Q: The target is the bacterial lysine N-acyltransferase MbtK: MGAVIRGTLTAVRPATEADVDMLVAWHADPEVARFWDGETFTREEMRERLARREVDPYVVERDGAPIGYVQAWRSDDGGGGLDMFLVPNARGAGAGPDAARALATYLRHEDGWTRVTVDPYVWNDAAIRAWERAGFVTVERRPPDDEHTSSWLLMVFDGQRGASGERRA

The starting design is a 71-residue minibinder: MMTPEERVQAIWDKNYDPEKKGLAGLDPAKFTKEELQILEDLALEGIVAAQILMFDLQRVARPDLGYFFFF

Backbone model:
């Protein structure tokens, strides 16, 4: 059971068995997860996704209410990346950037990650702006590959951006 | 002359298998490089239908990476 990670607006806590029904419902709703036409997971499939060894799953909360999901994918080289969504009514109020910054900060400084990255598609302007507010910086534009069907940005967390972190010289 | 949305629909109609349900009817390997480039260009122009289809192709190709950043 991992620690609760606190931002200024949100709390990021480990996903547990108690979240399975909610996560099944969120993943089935295209307005929430933007999956096509109600692709669904059974309860058991969701449990399996939460139990993946390379993934640390989290729920984002605001004022004690769950508002989104984030997962941290560990790479073999000591770093990793984030994937995240919020429910529609929680978007646009700074909760996403707040949670992403808090989690990335925790991973870098408390969980020993050598780097934290995200990989938005180049045409997903809202995601790019939100990651920038969270403290991620674009380092490269990459072409499609076996994991990406369109061109994408490699963005790396730099705690000196966004909500302010003390920069070291 | 086709609208951007009609162009996306034409690419869908060519490649989608109606004998299957939902996303199972999409096979990323059937899309040509030209079609994928058209979809990317339309997505860059802000055409939501193209963005949705590119998301769906990603989900089928890599269901383990199927989250797209919705803030």
């Amino acid at each position: 059971m991992g620690a609760v990670i606190r931002g200024t607006l949100t709390a990021v806590r480990p996903a547990t068995e108690a979240d399975v029904d909610m996560l099944v419902a969120w993943h089935a709703d295209p307005e929430v997860a933007r999956f096509w036409d109600g692709e669904t997971f059974t309860r058991e499939e969701m449990r399996e996704r939460l139990a993946r060894r390379e993934v640390d799953p989290y729920v984002v909360e605001r004022d004690g209410a769950p508002i989104g999901y984030v997962q941290a994918w560990r790479s073999d080289d000591g770093g990793g990346g984030l994937d995240m969504f919020l429910v529609p009514n929680a978007r646009g109020a700074g909760a996403g950037p707040d949670a992403a910054r808090a989690l990335a900060t925790y991973l870098r400084h408390e969980d020993g990650w050598t780097r934290v990255t995200v990989d938005p598609y180049v045409w997903n302007d809202a995601a790019i702006r939100a990651w920038e507010r969270a403290g991620f910086v674009t380092v490269e534009r990459r072409p499609p590959d076996d994991e990406h069907t369109s061109s994408w940005l490699l963005m790396v967390f730099d705690g000196q951006r966004g909500a302010s972190g003390e920069r070291r010289a | 002359m086709m609208t951007p949305e009609e162009r996306v629909q034409a690419i869908w109609d060519k490649n989608y298998d109606p004998e299957k349900k939902g996303l199972a009817g999409l096979d990323p390997a059937k899309f040509t490089k030209e079609e994928l480039q058209i979809l990317e260009d339309l997505a860059l122009e802000g055409i939501v239908a193209a963005q949705i289809l590119m998301f769906d192709l990603q989900r089928v190709a890599r269901p383990d990476l199927g989250y797209f950043f919705f803030f």

What does the site look like?

A: It mixes aromatic surfaces with charged side chains. The binder's second and third helices lie against target Y121, V122 and W123, and binder E40 forms a salt bridge with target R141. The binder's C-terminal loop, rich in aromatic residues, runs past target W73, D83, F85 and W131. All structures and binding effects here come from computation, not measurement.

Q: The starting design is the first reference, meaning the best design so far, on which each step builds. Is binding tighter or looser after L57F?

A: Looser, by prediction. Binder L57, in the third helix, only grazes target T149, and with phenylalanine the binder has no reliable placement. The ring may be too bulky, though so light a contact explains little.

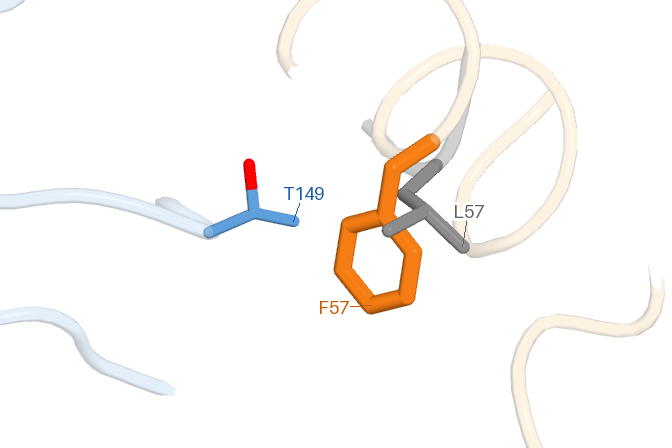
L57F beside target T149, with the old side chain gray, the new one orange and target residues blue. These views use one predicted model apiece and draw its polar contacts as dashes; a bond that most other predictions lack is treated as absent in the text.

Q: Would Y67L help or hurt the interaction?

A: Neither, really, in the model. In the C-terminal loop, binder Y67 hydrogen-bonds to target H27 and R49 and rests against H27, Y69, Q71, D83 and F85. Leucine lies against target Y121 instead, and binder F69 loses contact with target W131. The contacts don't explain why giving up so much costs so little. The reference keeps tyrosine.

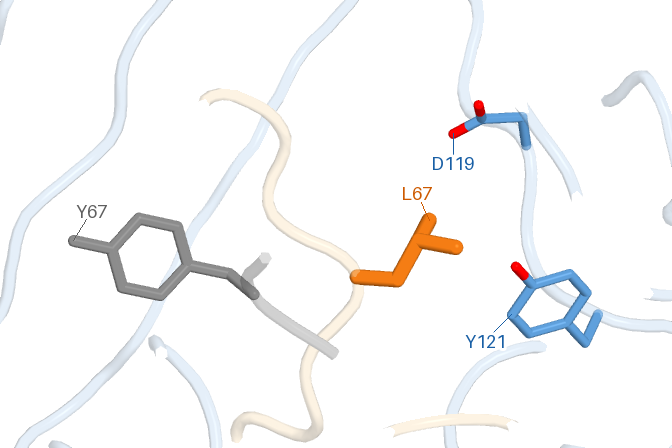
Y67L with target D119 and Y121, the old binder laid onto the new pose.

Q: What consequence does Y67Q have for binding?

A: Essentially none is predicted. Glutamine trades the tyrosine's contacts for packing against target Y121 and a hydrogen bond to the backbone of target D119. The pose shifts: binder F68, F69 and F70 gain contacts while M54, F55 and L65 each lose one, so the changes may cancel. The reference stands.

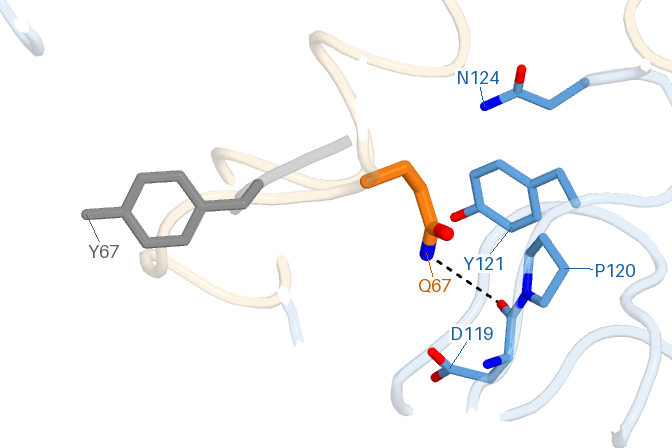
Y67Q with target D119, P120, Y121 and N124, the old binder laid onto the new pose.

Q: What does L44E do to affinity?

A: It lowers the predicted affinity. Binder L44, in the second helix, sits against target V122 and W123, whereas the glutamate variant finds no dependable pose. A charged group probably suits this nonpolar patch poorly.

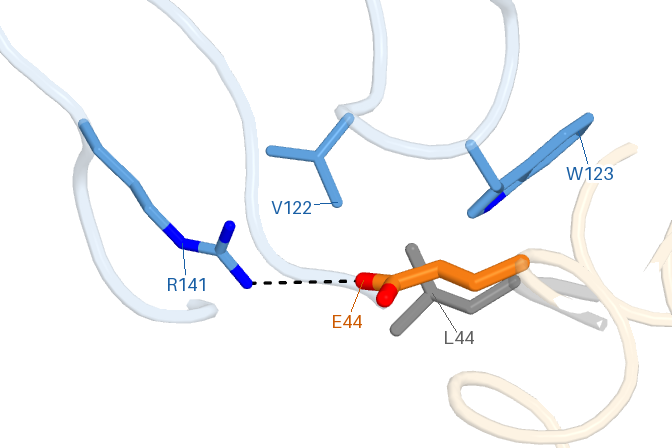
L44E with target V122, W123 and R141.

Q: Is Q58F a gain or a loss for binding?

A: A loss, as modelled. From the third helix, binder Q58 leans on target Y121 and hydrogen-bonds both to it and to the backbone of target E147 and T149. With phenylalanine, the binder's position becomes uncertain. Its ring cannot make those hydrogen bonds, which likely help seat the helix.

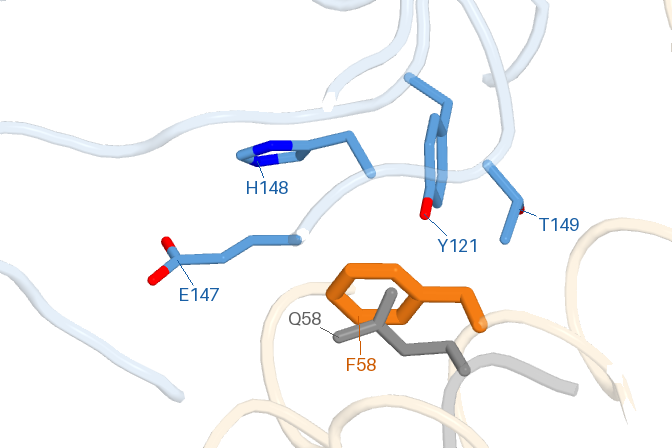
Q58F with target Y121, E147, H148 and T149.

Q: Is binding impaired by F68L?

A: No, predicted binding is preserved. Binder F68, in the C-terminal loop, touches target Y121. Leucine touches target W123 instead, and binder F55 also leaves target Y121. One hydrophobic contact seems to substitute for another, and the reference keeps phenylalanine.

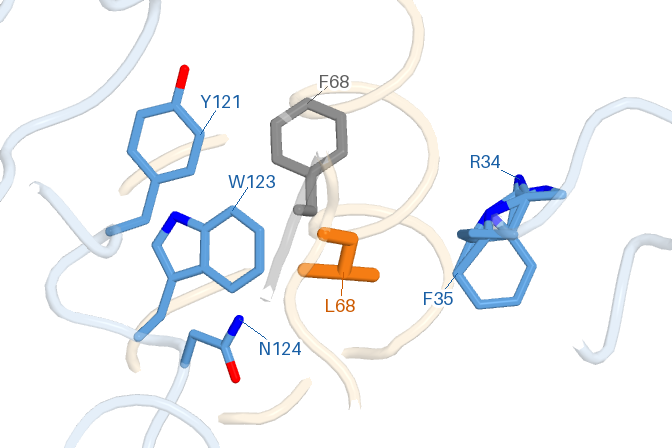
F68L with target F35, Y121 and W123.

Q: Tighter or looser binding after L44W?

A: Looser, the model says. Leucine's fit against target V122 and W123 gives way to a complex with no clear arrangement. Since both glutamate and tryptophan fare worse, this spot appears to need a side chain that is nonpolar and also modest in size.

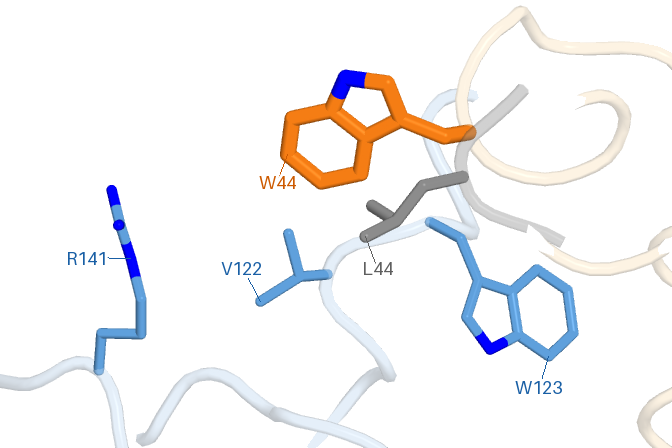
L44W with target V122, W123 and R141.

Q: Would L65R help or hurt?

A: Help, and by a large predicted margin. Binder L65, in the C-terminal loop, lies against target W73 and E147. Arginine keeps the W73 contact, rests against target D83, and forms salt bridges with target D83 and D119. Its long chain and positive tip plausibly suit an aromatic ring beside two acids.

Nearby, binder R62 gains a salt bridge to target D119, while binder D64 gains one to target R52 and a backbone hydrogen bond to target Q71. Binder M54 and F55 each lose a contact. This variant becomes the reference.

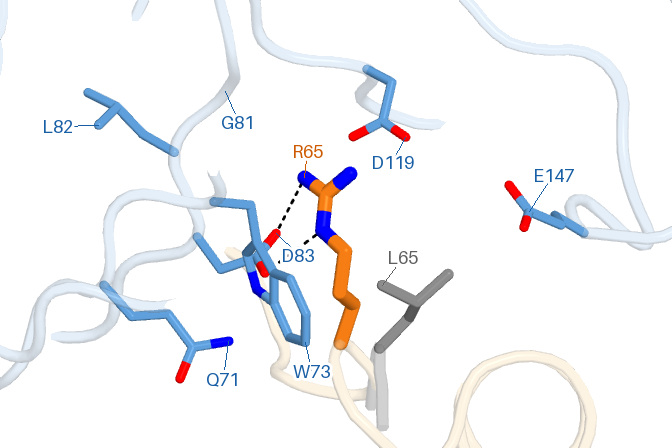
L65R with target W73, D83, D119 and E147.

Q: What consequence does D64E have?

A: Computed binding becomes weaker. In the same loop, binder D64 touches target W73, makes backbone hydrogen bonds to target R52 and Q71, and forms a salt bridge with that arginine. Glutamate, one carbon longer, keeps everything but the salt bridge, though that loss need not be the cause. Aspartate stays.

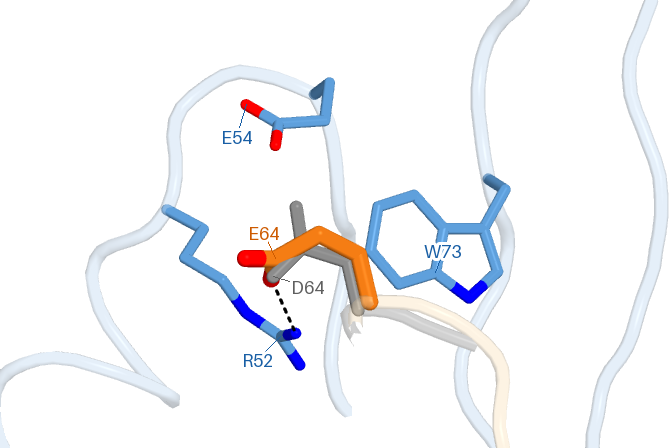
D64E with target R52, E54 and W73.

Q: What does M54F do to affinity?

A: It raises the modelled affinity. At this third-helix position, both residues lie against target W123, T149 and S150, but a rigid ring may fit that surface better than flexible methionine. Binder Y16 also gains contact with target W36, and binder A61 with target E147. M54F joins L65R in the reference.

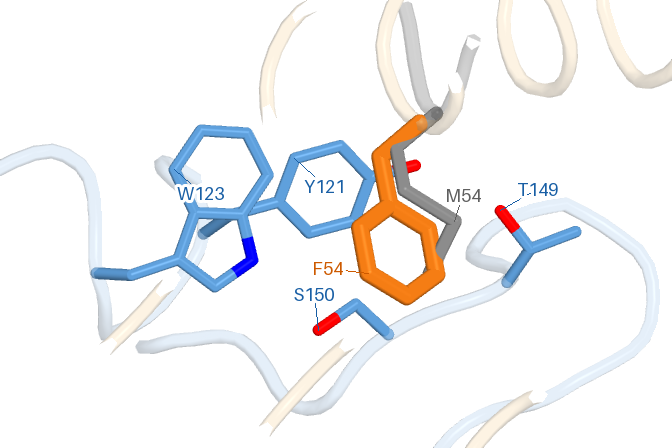
M54F with target Y121, W123, T149 and S150.

Q: Is F70Q a gain or a loss?

A: A predicted loss. Binder F70, near the chain's end, rests on target R91, while glutamine only brushes target F35, M84, F85, L86 and R91. Binder I52 gains contact with target F35, but binder Y16, E40 and R59 each lose a contact. An aromatic ring may help hold the tail in place.

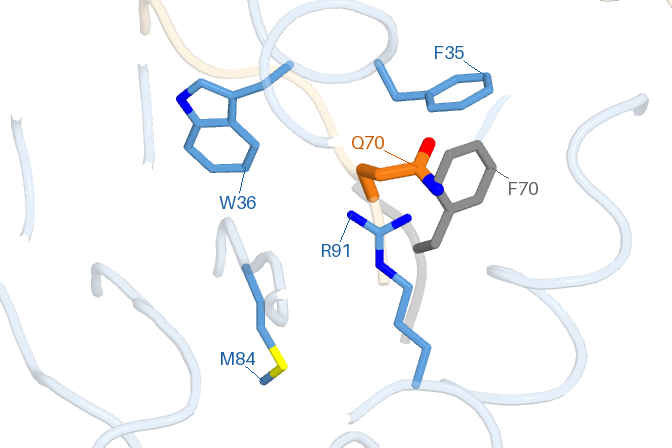
F70Q with target F35, W36, M84 and R91, the old binder laid onto the new pose.

Q: Is binding impaired by Y67E?

A: Yes, severely, according to the prediction. Tyrosine hydrogen-bonds to target H27 and R49 and lies against target D83 and nearby aromatics, whereas glutamate yields no trustworthy pose. Leucine and glutamine are tolerated, albeit on an earlier reference, so negative charge near target D83 is a likelier cause than losing the ring.

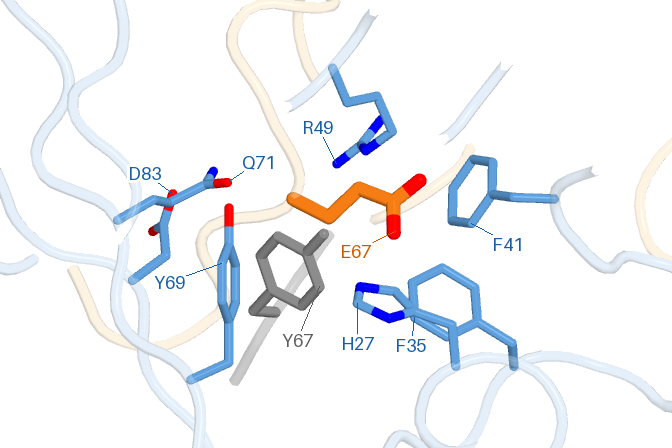
Y67E with target H27, R49, Y69 and D83, the variant laid onto the earlier design's pose.

Q: Tighter or looser after R65N?

A: Far looser, as computed, and the binder has no settled placement. Asparagine is short and neutral, so it cannot reproduce arginine's salt bridges with target D83 and D119. With leucine also far behind arginine, a long, positive side chain seems to be what matters.

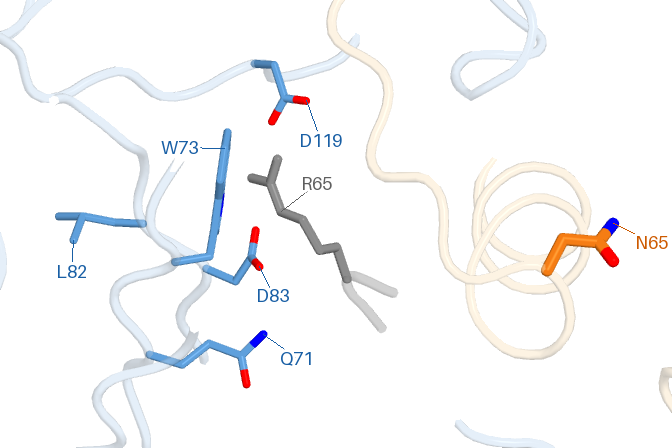
R65N with target W73, D83 and D119, the variant laid onto the earlier design's pose.

Q: Would F70Y help or hurt?

A: Neither, by prediction. Phenylalanine's packing against target R91 becomes a light touch on target F85, L86 and R91. Binder R62 and P63 gain polar contacts with target D83 and R49 respectively, while binder F71 loses its backbone hydrogen bond with target G92. Set beside glutamine, tyrosine suggests that the ring is the useful feature. The reference is unchanged.

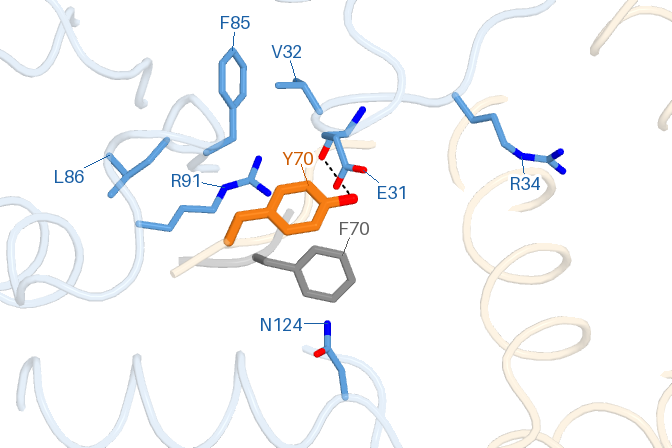
F70Y with target R34, F85, L86 and R91.

Q: What consequence does D56Q have?

A: Predicted binding becomes stronger. Binder D56, in the third helix, touches and hydrogen-bonds to target W36, whereas glutamine makes no lasting target contact. Binder F55 gains target F35 and binder Y67 gains target W36, while binder W12, Y16 and R59 lose their contacts with that aromatic pair. The surroundings may repack more favorably, but the contacts give no clear explanation. The reference takes on D56Q.

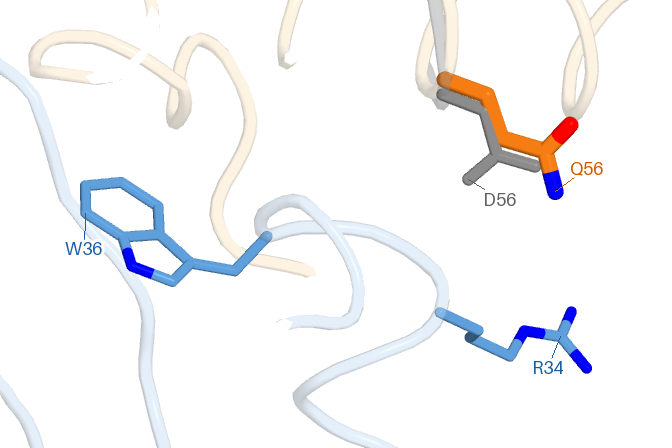
D56Q with target R34 and W36.

Q: What does D64H do to affinity?

A: Nothing meaningful; computed affinity holds steady. In this reference, binder D64 forms salt bridges with target R49 and R52 but also sits near the like charge of target E54. Histidine keeps only a backbone hydrogen bond to target R52. Binder F71 gains contact with target M84, and binder R62 loses a hydrogen bond to target H148.

Relief from repulsion may offset the losses. The result also suggests that a missing salt bridge alone does not explain D64E. Aspartate remains.

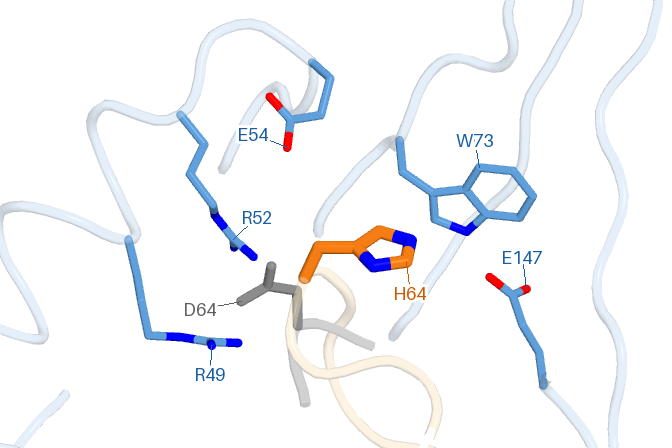
D64H with target R49, R52, E54 and W73.

Q: Is L23F a gain or a loss?

A: A loss in the model. Binder L23, in an earlier loop, just skims target D37. Phenylalanine presses against target W36 and D37, and binder F71 gains target M84. These added contacts don't account for the decline, and leucine stays.

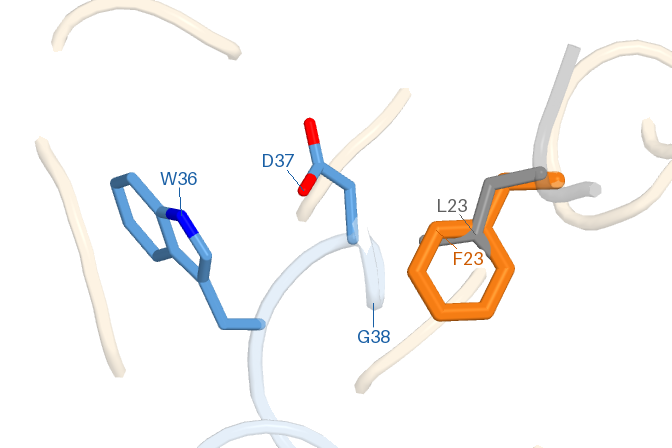
L23F with target W36, D37 and G38.

Q: Is binding impaired by V48E?

A: Not at all; it is predicted to be enhanced. Binder V48, in the third helix, has no consistent target contact, while glutamate reaches target R34 and forms a salt bridge, the likely source of the gain. Binder L23 also picks up packing against target E39, and binder R65 against target D83. The mutation is carried forward.

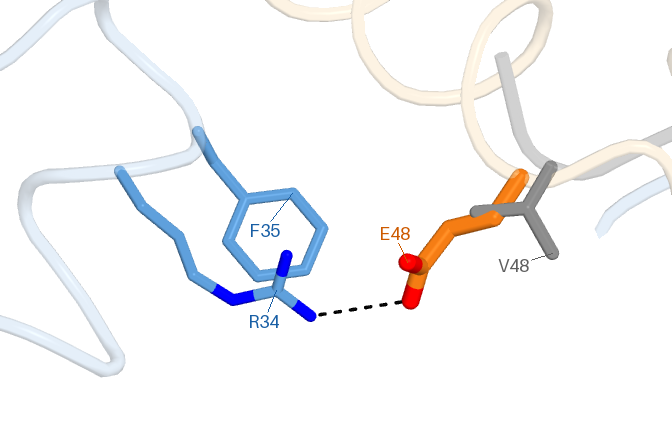
V48E with target R34 and F35.

Q: Which design comes out best overall?

A: The one carrying V48E, M54F, D56Q and L65R. It is predicted to bind far better than the start, with a confidently modelled interface. Its sequence is: MMTPEERVQAIWDKNYDPEKKGLAGLDPAKFTKEELQILEDLALEGIEAAQILFFQLQRVARPDRGYFFFF

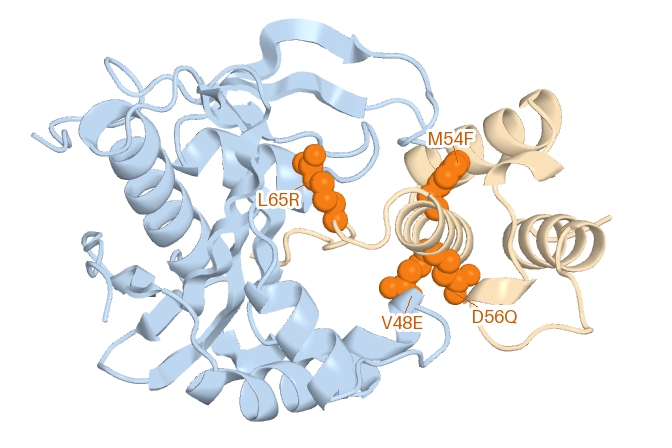
The whole final complex, with the target pale blue, the binder pale orange, and the V48E, M54F, D56Q and L65R side chains as orange spheres.

Q: What does this target want from a binder?

A: The predictions favor charges matched to the local surface, above all arginine at binder position 65 against target D83 and D119, along with glutamate at binder 48 facing target R34. Around target W123, they favor leucine at binder 44 and phenylalanine at 54, with glutamine at 58 hydrogen-bonding to target Y121. Glutamine is preferred to aspartate at binder 56. In the binder's tail, position 70 does best with an aromatic ring, while 67 and 68 tolerate the neutral replacements tried on the starting design.

In the binder, the predictions argue against glutamate at 44, 64 or 67, asparagine at 65, glutamine at 70, tryptophan at 44, and phenylalanine at 23, 57 or 58. They favor a side chain whose size and charge suit its spot over one that simply makes more contacts.